# Substitutions in a minibinder against a Tumebacillus protein

The starting design is a 69-residue minibinder that lays its second helix along a helical surface of the viral A-type inclusion protein from Tumebacillus. The target sequence may be just one domain of that protein.

Target: MSTITENQLSQLKDGLAKAKDMRYKAEVRKDNLLKQQEEILEQIRAEGVDPDALDLEIEKLEQEIAQLAEEVQGMIPWDLIKG

Starting design: MSKAEKLEKIMKTFKQMMEELEKAMEEAEEEEDDEDTDETKKLKFQAIRLKKLRADKVFLKALRAILKA

Co-folded model of the target and the binder:
Amino acid sequence: MSTITENQLSQLKDGLAKAKDMRYKAEVRKDNLLKQQEEILEQIRAEGVDPDALDLEIEKLEQEIAQLAEEVQGMIPWDLIKG
Amino acid sequence: MSKAEKLEKIMKTFKQMMEELEKAMEEAEEEEDDEDTDETKKLKFQAIRLKKLRADKVFLKALRAILKA
């Protein structure tokens, strides 16, 4: 009598099918994540920014905003803001 | 339109834009609960931050132009 019973063959078959299904689902998930990443990169490019320079652009914007805010605060006609 | 009326409309528009950006940031945080890579999560938050900073800059430039007129 073989060392593999009909029950053991069925379990191996189910295990193989499950492993193939898990690999397929992992591949689909990878494809979805790559699509999400590309969509985000397109958003960054639409802002006119090279994704490789994103950190630098953010830092530059923060400095420009700080300078603008200081300039504007000195110019605000506080009495006119009440409308 | 007076300067005060222009300022009020610009501030209202800015408030609406910031609310939309805050909502998008909250949705991005809620969606990152599983197997997103660290790089993808960073890109999502940086893209939203970029839009927020651009909106701040646009608002301040518009305000400066009104104040100079």

The binder's Leu43, Leu50, Leu53, Leu60, Leu63 and Leu67 follow a largely nonpolar strip running from target Leu41 to Ile76. Alongside them, binder lysines and arginines pair with the target's acidic side chains, while Glu35 in the binder's loop reaches target Arg29.

All structures and effects on binding here are computed rather than measured, each verdict reflecting how a structure prediction model judges the interface. Every candidate is compared with the parent sequence, the best binder up to that point, and its substitutions carry forward only where stated.

## Candidate 1

What follows from serine in place of Lys42 and phenylalanine in place of Lys57?

Prediction: The candidate underperforms in silico. Phe57 lies against target Leu61, Ile65 and Leu68, but the lysines' salt bridges to target Asp55 and Glu64 disappear. The new packing apparently fails to cover the combined loss.

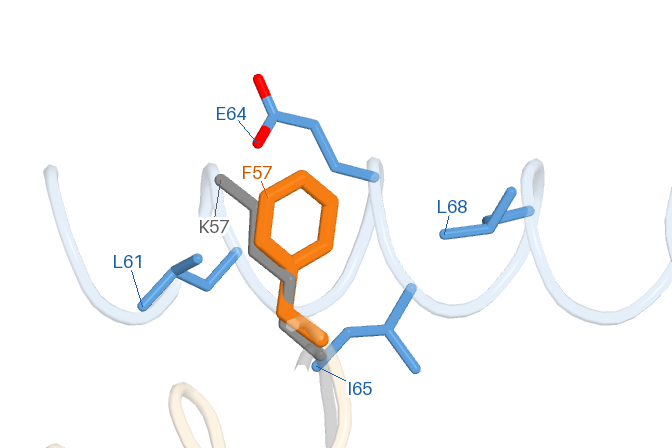
Phenylalanine (orange) in place of Lys57 (gray), with target Leu61, Glu64, Ile65 and Leu68 (blue). The close-ups each come from a single predicted structure, whose polar contacts are dashed; the text follows the consensus of the predictions, so the two can differ.

## Candidate 2

How does the binder fare with isoleucine in place of Lys57 and alanine in place of Leu63?

Prediction: Predicted affinity is about the same. Ile57 trades a salt bridge for packing against target Leu61, Glu64 and Ile65, and the short Ala63 scarcely reaches target Val72. Neither original contact appears indispensable.

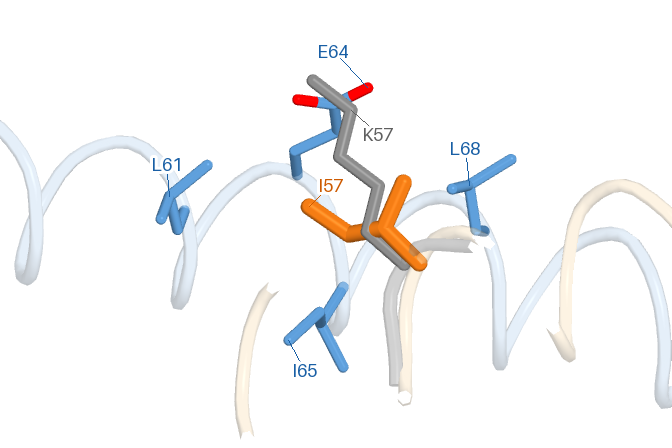
Isoleucine in place of Lys57, with target Leu61, Glu64, Ile65 and Leu68.

## Candidate 3

What about lysine in place of Arg54 and arginine in place of Lys57?

Prediction: Predicted affinity is higher, and both substitutions enter the parent sequence. Lys54 keeps the salt bridge and backbone hydrogen bond to target Glu47 but gives up target Glu57 and Leu61. Arg57 now covers that leucine while still pairing with target Glu64, plausibly because its long side chain offers both packing and charge. Elsewhere, binder Lys51 and Lys61 gain contacts with target Glu47 and Glu64 respectively, and binder Lys42 loses its salt bridge.

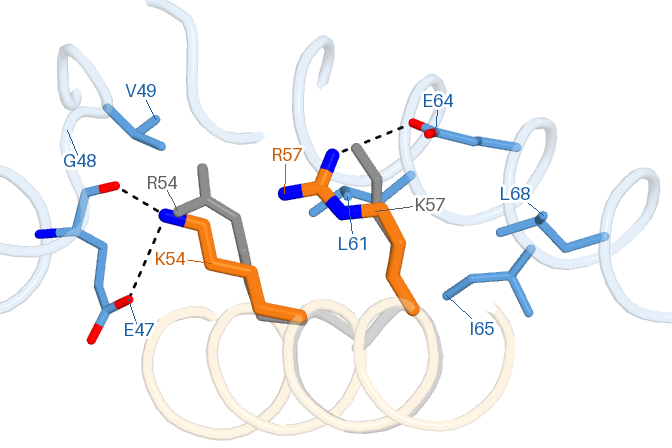
Lysine in place of Arg54 and arginine in place of Lys57, with target Glu47, Leu61 and Glu64.

## Candidate 4

What happens with arginine in place of Leu43 and methionine in place of Leu63?

Prediction: This pair lowers predicted affinity. Arg43 retains the contact with target Leu41 but not target Ile40, while Met63 meets target Val72 as leucine does. A charge may suit the nonpolar patch poorly, though neither substitution is tested alone.

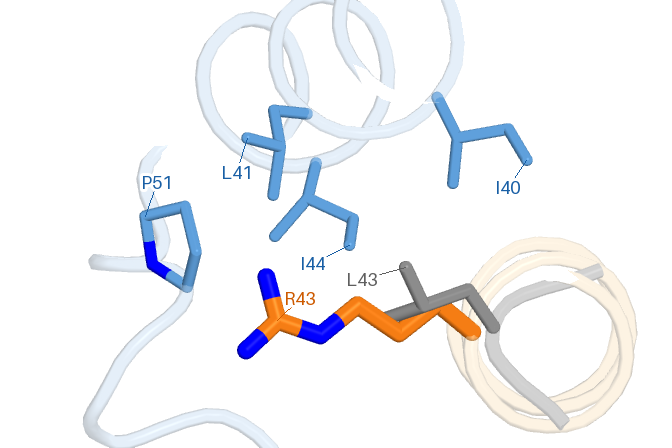
Arginine in place of Leu43, with target Ile40, Leu41 and Ile44.

## Candidate 5

What is the effect of tyrosine in place of Gln46 and tryptophan in place of Arg64?

Prediction: Predicted affinity is far lower. Tyr46 still rests on target Leu54 and Ile58 but loses the hydrogen bond to target Asp55. Trp64 packs against target Val72 and Met75, replacing the salt bridge to target Glu71 with a hydrogen bond. Bulky neutral rings seem poor partners for these acidic sites.

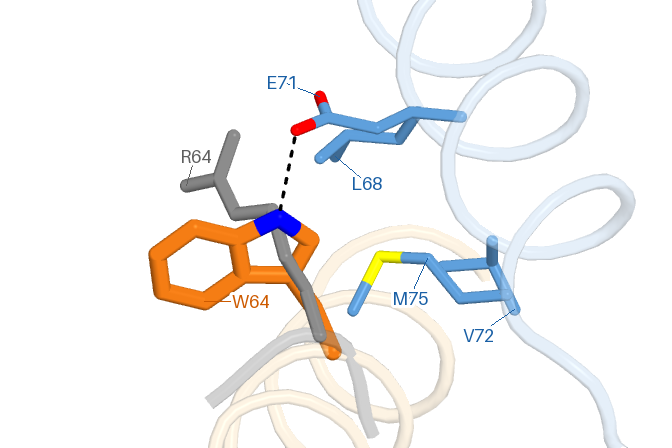
Tryptophan in place of Arg64, with target Leu68, Glu71, Val72 and Met75.

## Candidate 6

How do histidine in place of Leu43, isoleucine in place of Leu53 and tyrosine in place of Arg57 fare?

Prediction: They underperform by a wide margin in silico, and the binder sits differently. His43 moves to target Leu33, Leu34 and Gln37. Ile53 meets only target Leu54, whereas leucine spans target Ile58, Leu61, Glu62 and Ile65. Tyr57 leaves target Glu64 for the region around target Val49. With the whole interface rearranged, no single cause can be assigned.

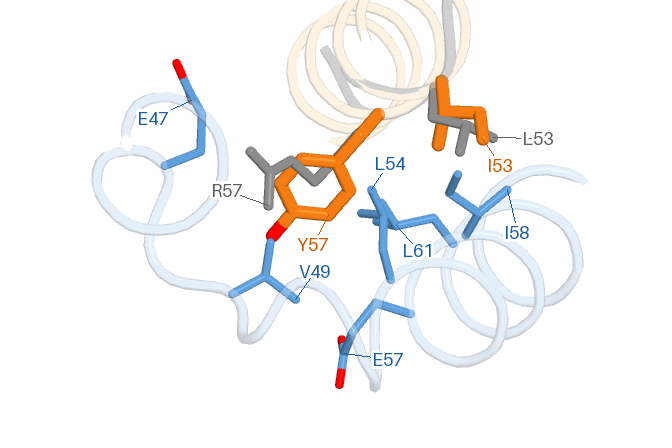
Tyrosine in place of Arg57 and isoleucine in place of Leu53, with the old binder overlaid on the new pose beside target Val49, Leu54, Ile58 and Leu61.

## Candidate 7

What comes of lysine in place of Gln46 and leucine in place of Ala47?

Prediction: The candidate outperforms in silico and becomes the parent sequence. Lys46 keeps the packing against target Leu54 and Ile58 and turns the hydrogen bond with target Asp55 into a salt bridge. The larger Leu47 reaches target Gln43 as well as Ile44. Either charge pairing or fuller packing could be responsible.

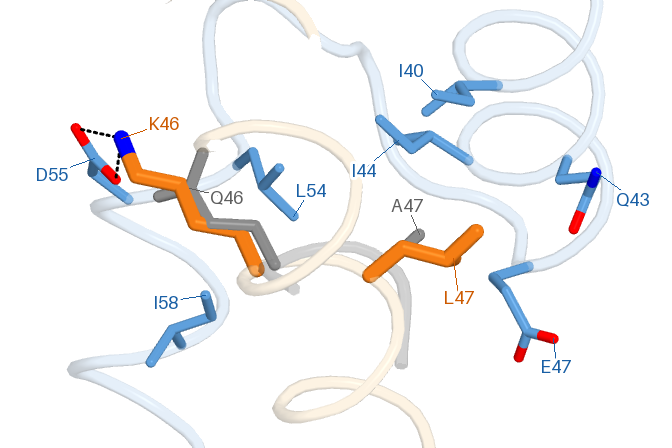
Lysine in place of Gln46 and leucine in place of Ala47, with target Gln43, Ile44, Leu54, Asp55 and Ile58.

## Candidate 8

What about leucine in place of Ile10 and lysine in place of Arg64?

Prediction: Predicted affinity is essentially unchanged. Position 10 makes no lasting target contact either way. Lys64 loses target Leu68 and Val72 but keeps target Met75 and the salt bridge to target Glu71, which may be enough.

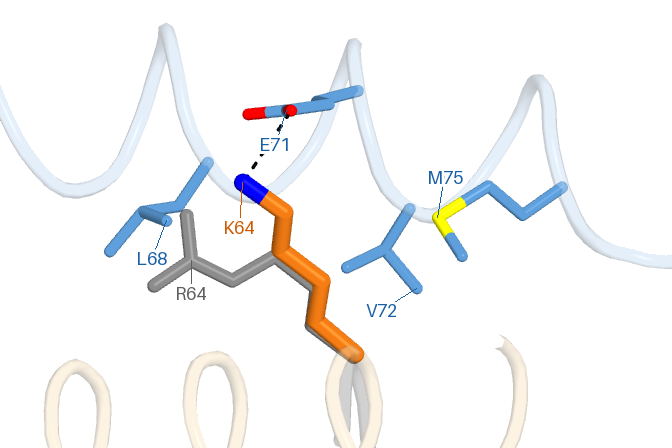
Lysine in place of Arg64, with target Leu68, Glu71, Val72 and Met75.

## Candidate 9

How does the binder respond to aspartate in place of Glu35 and alanine in place of Lys68?

Prediction: It roughly matches the parent sequence in silico. The shorter Asp35 loses the salt bridge to target Arg29, and Ala68 only grazes target Met75, suggesting that these peripheral contacts contribute little.

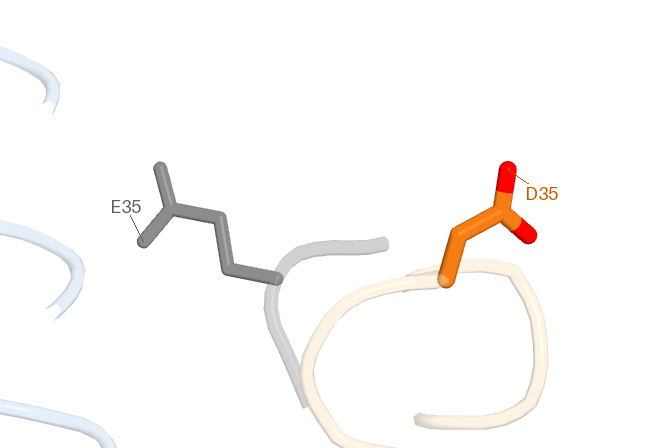
Aspartate in place of Glu35, with the old binder overlaid on the new pose and no target residue near enough to draw.

## Candidate 10

What follows from tryptophan in place of Leu50 and asparagine in place of Arg57?

Prediction: Predicted affinity is lower. Trp50 adds target Ile58 and Leu61 to leucine's contacts, while Asn57 offers target Glu64 a hydrogen bond instead of a salt bridge. Binder Lys54 loses its bonds to target Glu47, although binder Lys51 pairs with that glutamate. The large ring may disturb its neighbors, but the lost charge could also matter.

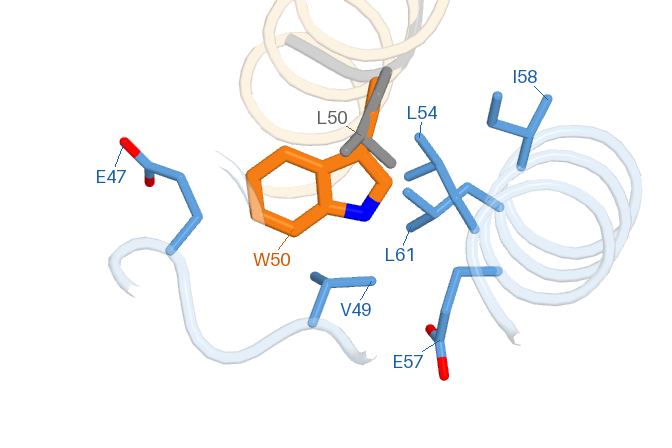
Tryptophan in place of Leu50, with target Glu47, Val49, Leu54, Ile58 and Leu61.

## Candidate 11

What happens with asparagine in place of Leu50 and histidine in place of Lys51?

Prediction: The candidate underperforms heavily in silico. Asn50 keeps target Leu54 but loses target Glu47 and Val49, whereas His51 stays against that glutamate and adds a hydrogen bond. The likelier cause is a small polar residue in a mostly nonpolar site, though it is not isolated.

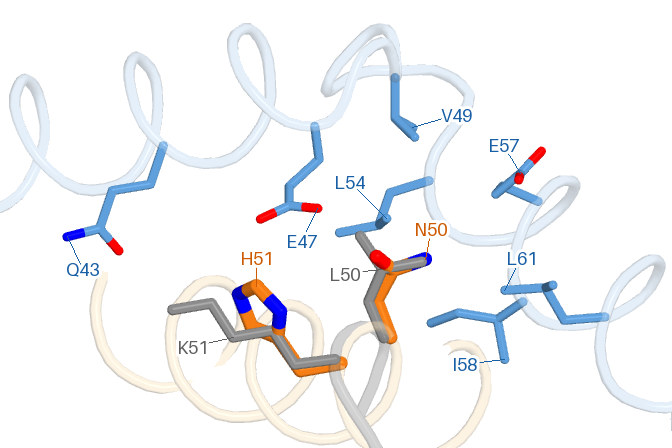
Asparagine in place of Leu50 and histidine in place of Lys51, with target Glu47, Val49 and Leu54.

## Candidate 12

What is the effect of alanine in place of Glu39 and glutamine in place of Lys46?

Prediction: Predicted affinity holds about level. Binder Glu39 has little target contact to lose. Gln46 returns to a hydrogen bond with target Asp55, and binder Asp34 gains a salt bridge to target Arg29. This hints that binder Leu47 matters more than Lys46 in candidate 7.

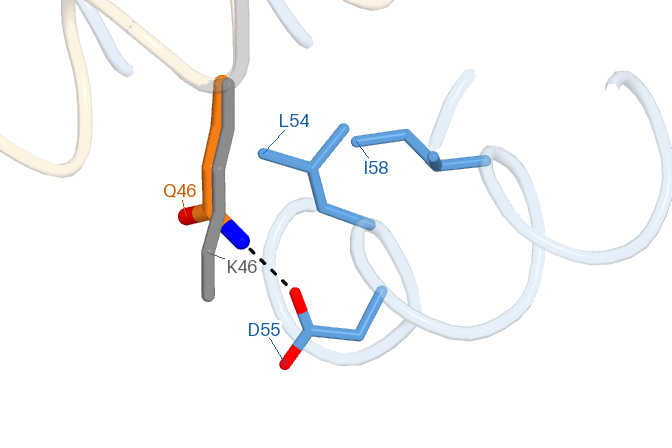
Glutamine in place of Lys46, with target Leu54, Asp55 and Ile58.

## Candidate 13

How do glutamate in place of Thr13 and aspartate in place of Glu35 fare?

Prediction: They make little difference in silico. Position 13 stays off the interface, and Asp35 gives up target Arg29 and merely brushes target Leu33. The Glu35 salt bridge again looks dispensable.

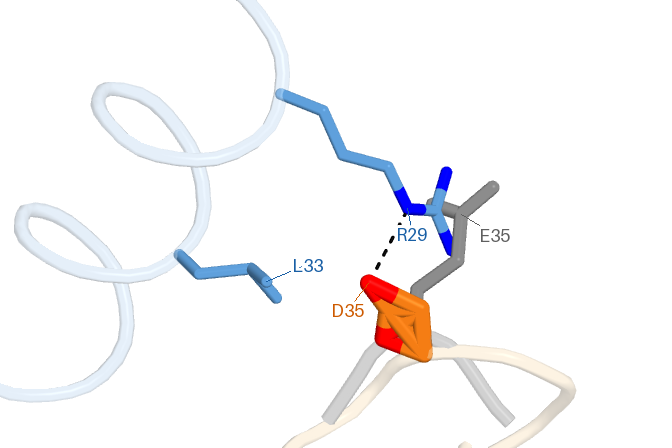
Aspartate in place of Glu35, with target Arg29 and Leu33.

## Candidate 14

What if aspartate in place of Glu35 accompanies lysine in place of Ala62?

Prediction: Predicted affinity is much the same. Asp35 once more lets go of target Arg29, and neither side chain at binder position 62 engages the target consistently.

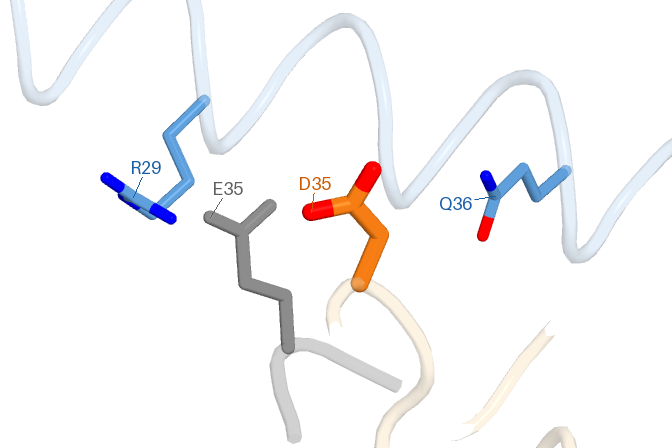
Aspartate in place of Glu35, with target Arg29 and Gln36.

## Candidate 15

What comes of isoleucine in place of Thr40, threonine in place of Asp56 and lysine in place of Arg64?

Prediction: Predicted affinity is higher, and all three join the parent sequence. Binder Ile40 settles against target Leu33 and Gln37, where threonine makes only glancing contact with the target. The binder's Glu32, Asp34 and Asp36 gain salt bridges to target Arg29. Thr56 stays on target Ile65, and Lys64 still pairs with target Glu71. Since Lys64 brings no evident gain in candidate 8, the other substitutions are the likelier contributors, perhaps by extending packing toward the loop.

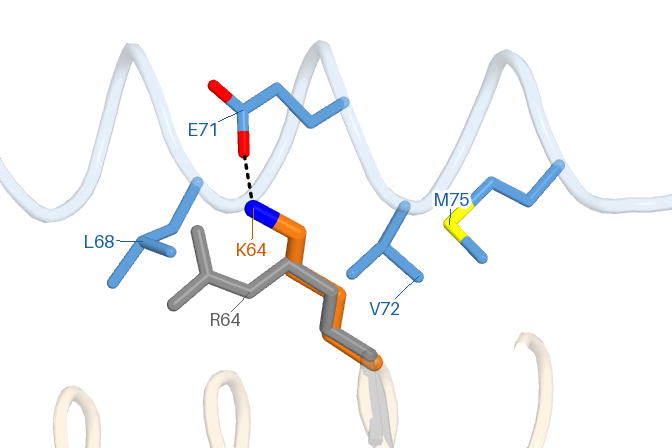
Lysine in place of Arg64, with target Leu68, Glu71, Val72 and Met75.

## Candidate 16

What about asparagine in place of Leu53 and arginine in place of Lys64?

Prediction: The candidate is on a par with the parent sequence in silico. Asn53 remains against target Leu61 and Ile65 and forms hydrogen bonds to target Glu62 and the target's Ile58 backbone. Arg64 keeps the salt bridge and regains target Leu68. These additions may offset the loss of leucine's nonpolar surface.

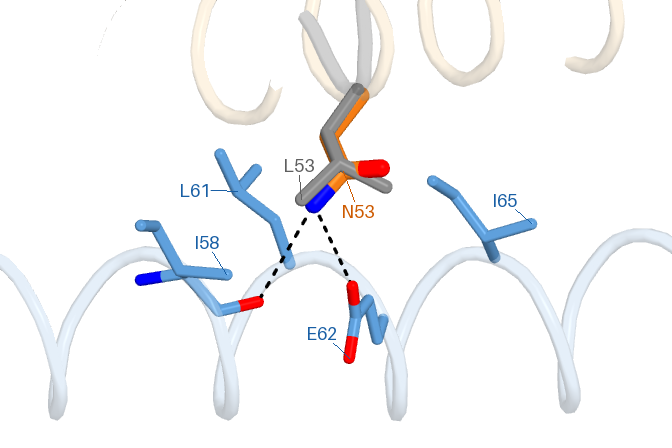
Asparagine in place of Leu53, with target Ile58, Leu61, Glu62 and Ile65.

## Candidate 17

How does the binder fare with serine in place of Asp36 and serine in place of Leu67?

Prediction: It underperforms in silico. Ser36 reduces a salt bridge with target Arg29 to a hydrogen bond. Ser67 still touches target Met75 but has far less nonpolar surface to offer. Either change could explain the decline.

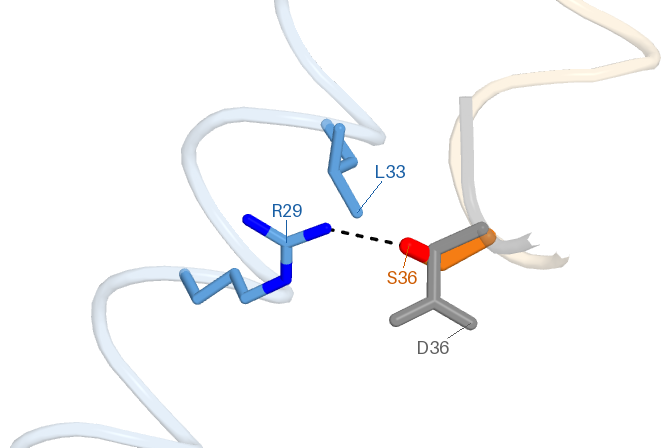
Serine in place of Asp36, with target Arg29 and Leu33.

## Candidate 18

What follows from glutamate in place of Thr37 and methionine in place of Leu43?

Prediction: Predicted affinity is lower. Glu37 stays on target Leu33 and adds a hydrogen bond to target Gln36. However, Met43 loses target Ile44, and binder Glu32 parts from target Arg29. Leucine may fit this patch better, or another negative charge may unsettle the acidic loop.

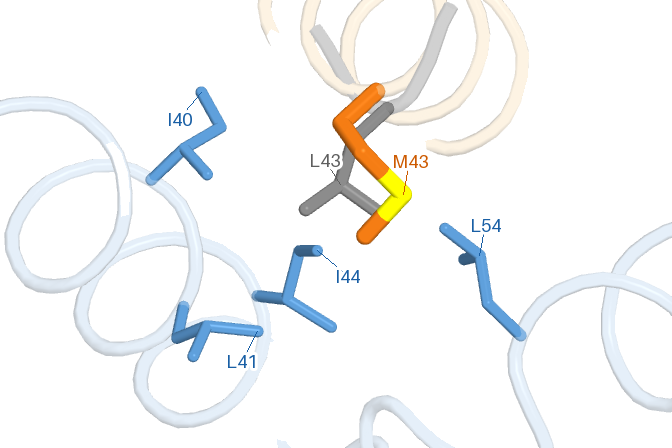
Methionine in place of Leu43, with target Ile40, Leu41, Ile44 and Leu54.

## What the target wants from a binder

The best design is candidate 15, which inherits the substitutions of candidates 3 and 7. It far outperforms the starting design in silico, and its interface is predicted with confidence.

Final design: MSKAEKLEKIMKTFKQMMEELEKAMEEAEEEEDDEDTDEIKKLKFKLIRLKKLKATRVFLKALKAILKA

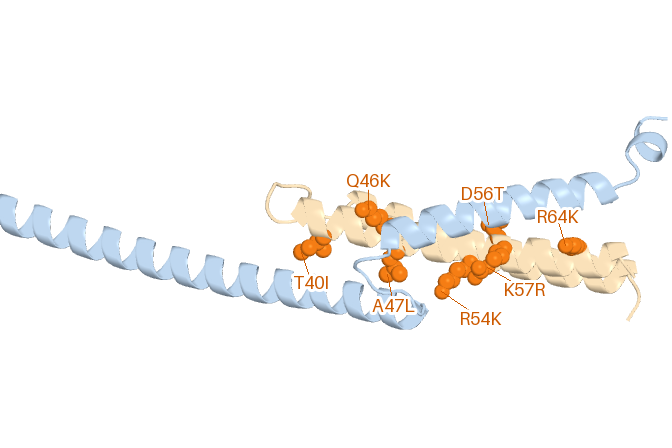
The final complex, with the target pale blue, the binder pale orange and side chains that differ from the start as orange spheres.

The predictions favor a helix with an aliphatic face along the target's nonpolar strip. Binder Ile40, Leu43 and Leu47 cover the stretch from target Leu33 to Ile44, binder Leu50 meets target Val49 and Leu54, and binder Leu53, Leu60, Leu63 and Leu67 continue toward target Met75. Every candidate replacing binder Leu43 or Leu50 underperforms, though always alongside other substitutions. Asparagine at binder position 53 and alanine at 63 are tolerated in the combinations tried, and position 60 is never varied.

Along the edges, the predictions favor complementary charge: lysine or arginine at binder positions 46, 49, 54, 57 and 64, facing target Asp55, Glu62, Glu47, Glu64 and Glu71 respectively, and an acidic loop near target Arg29. Glutamine also serves at binder position 46. They disfavor combinations that put aromatic rings at binder positions 46, 50, 57 or 64, or small polar residues in place of Leu50 or Leu67.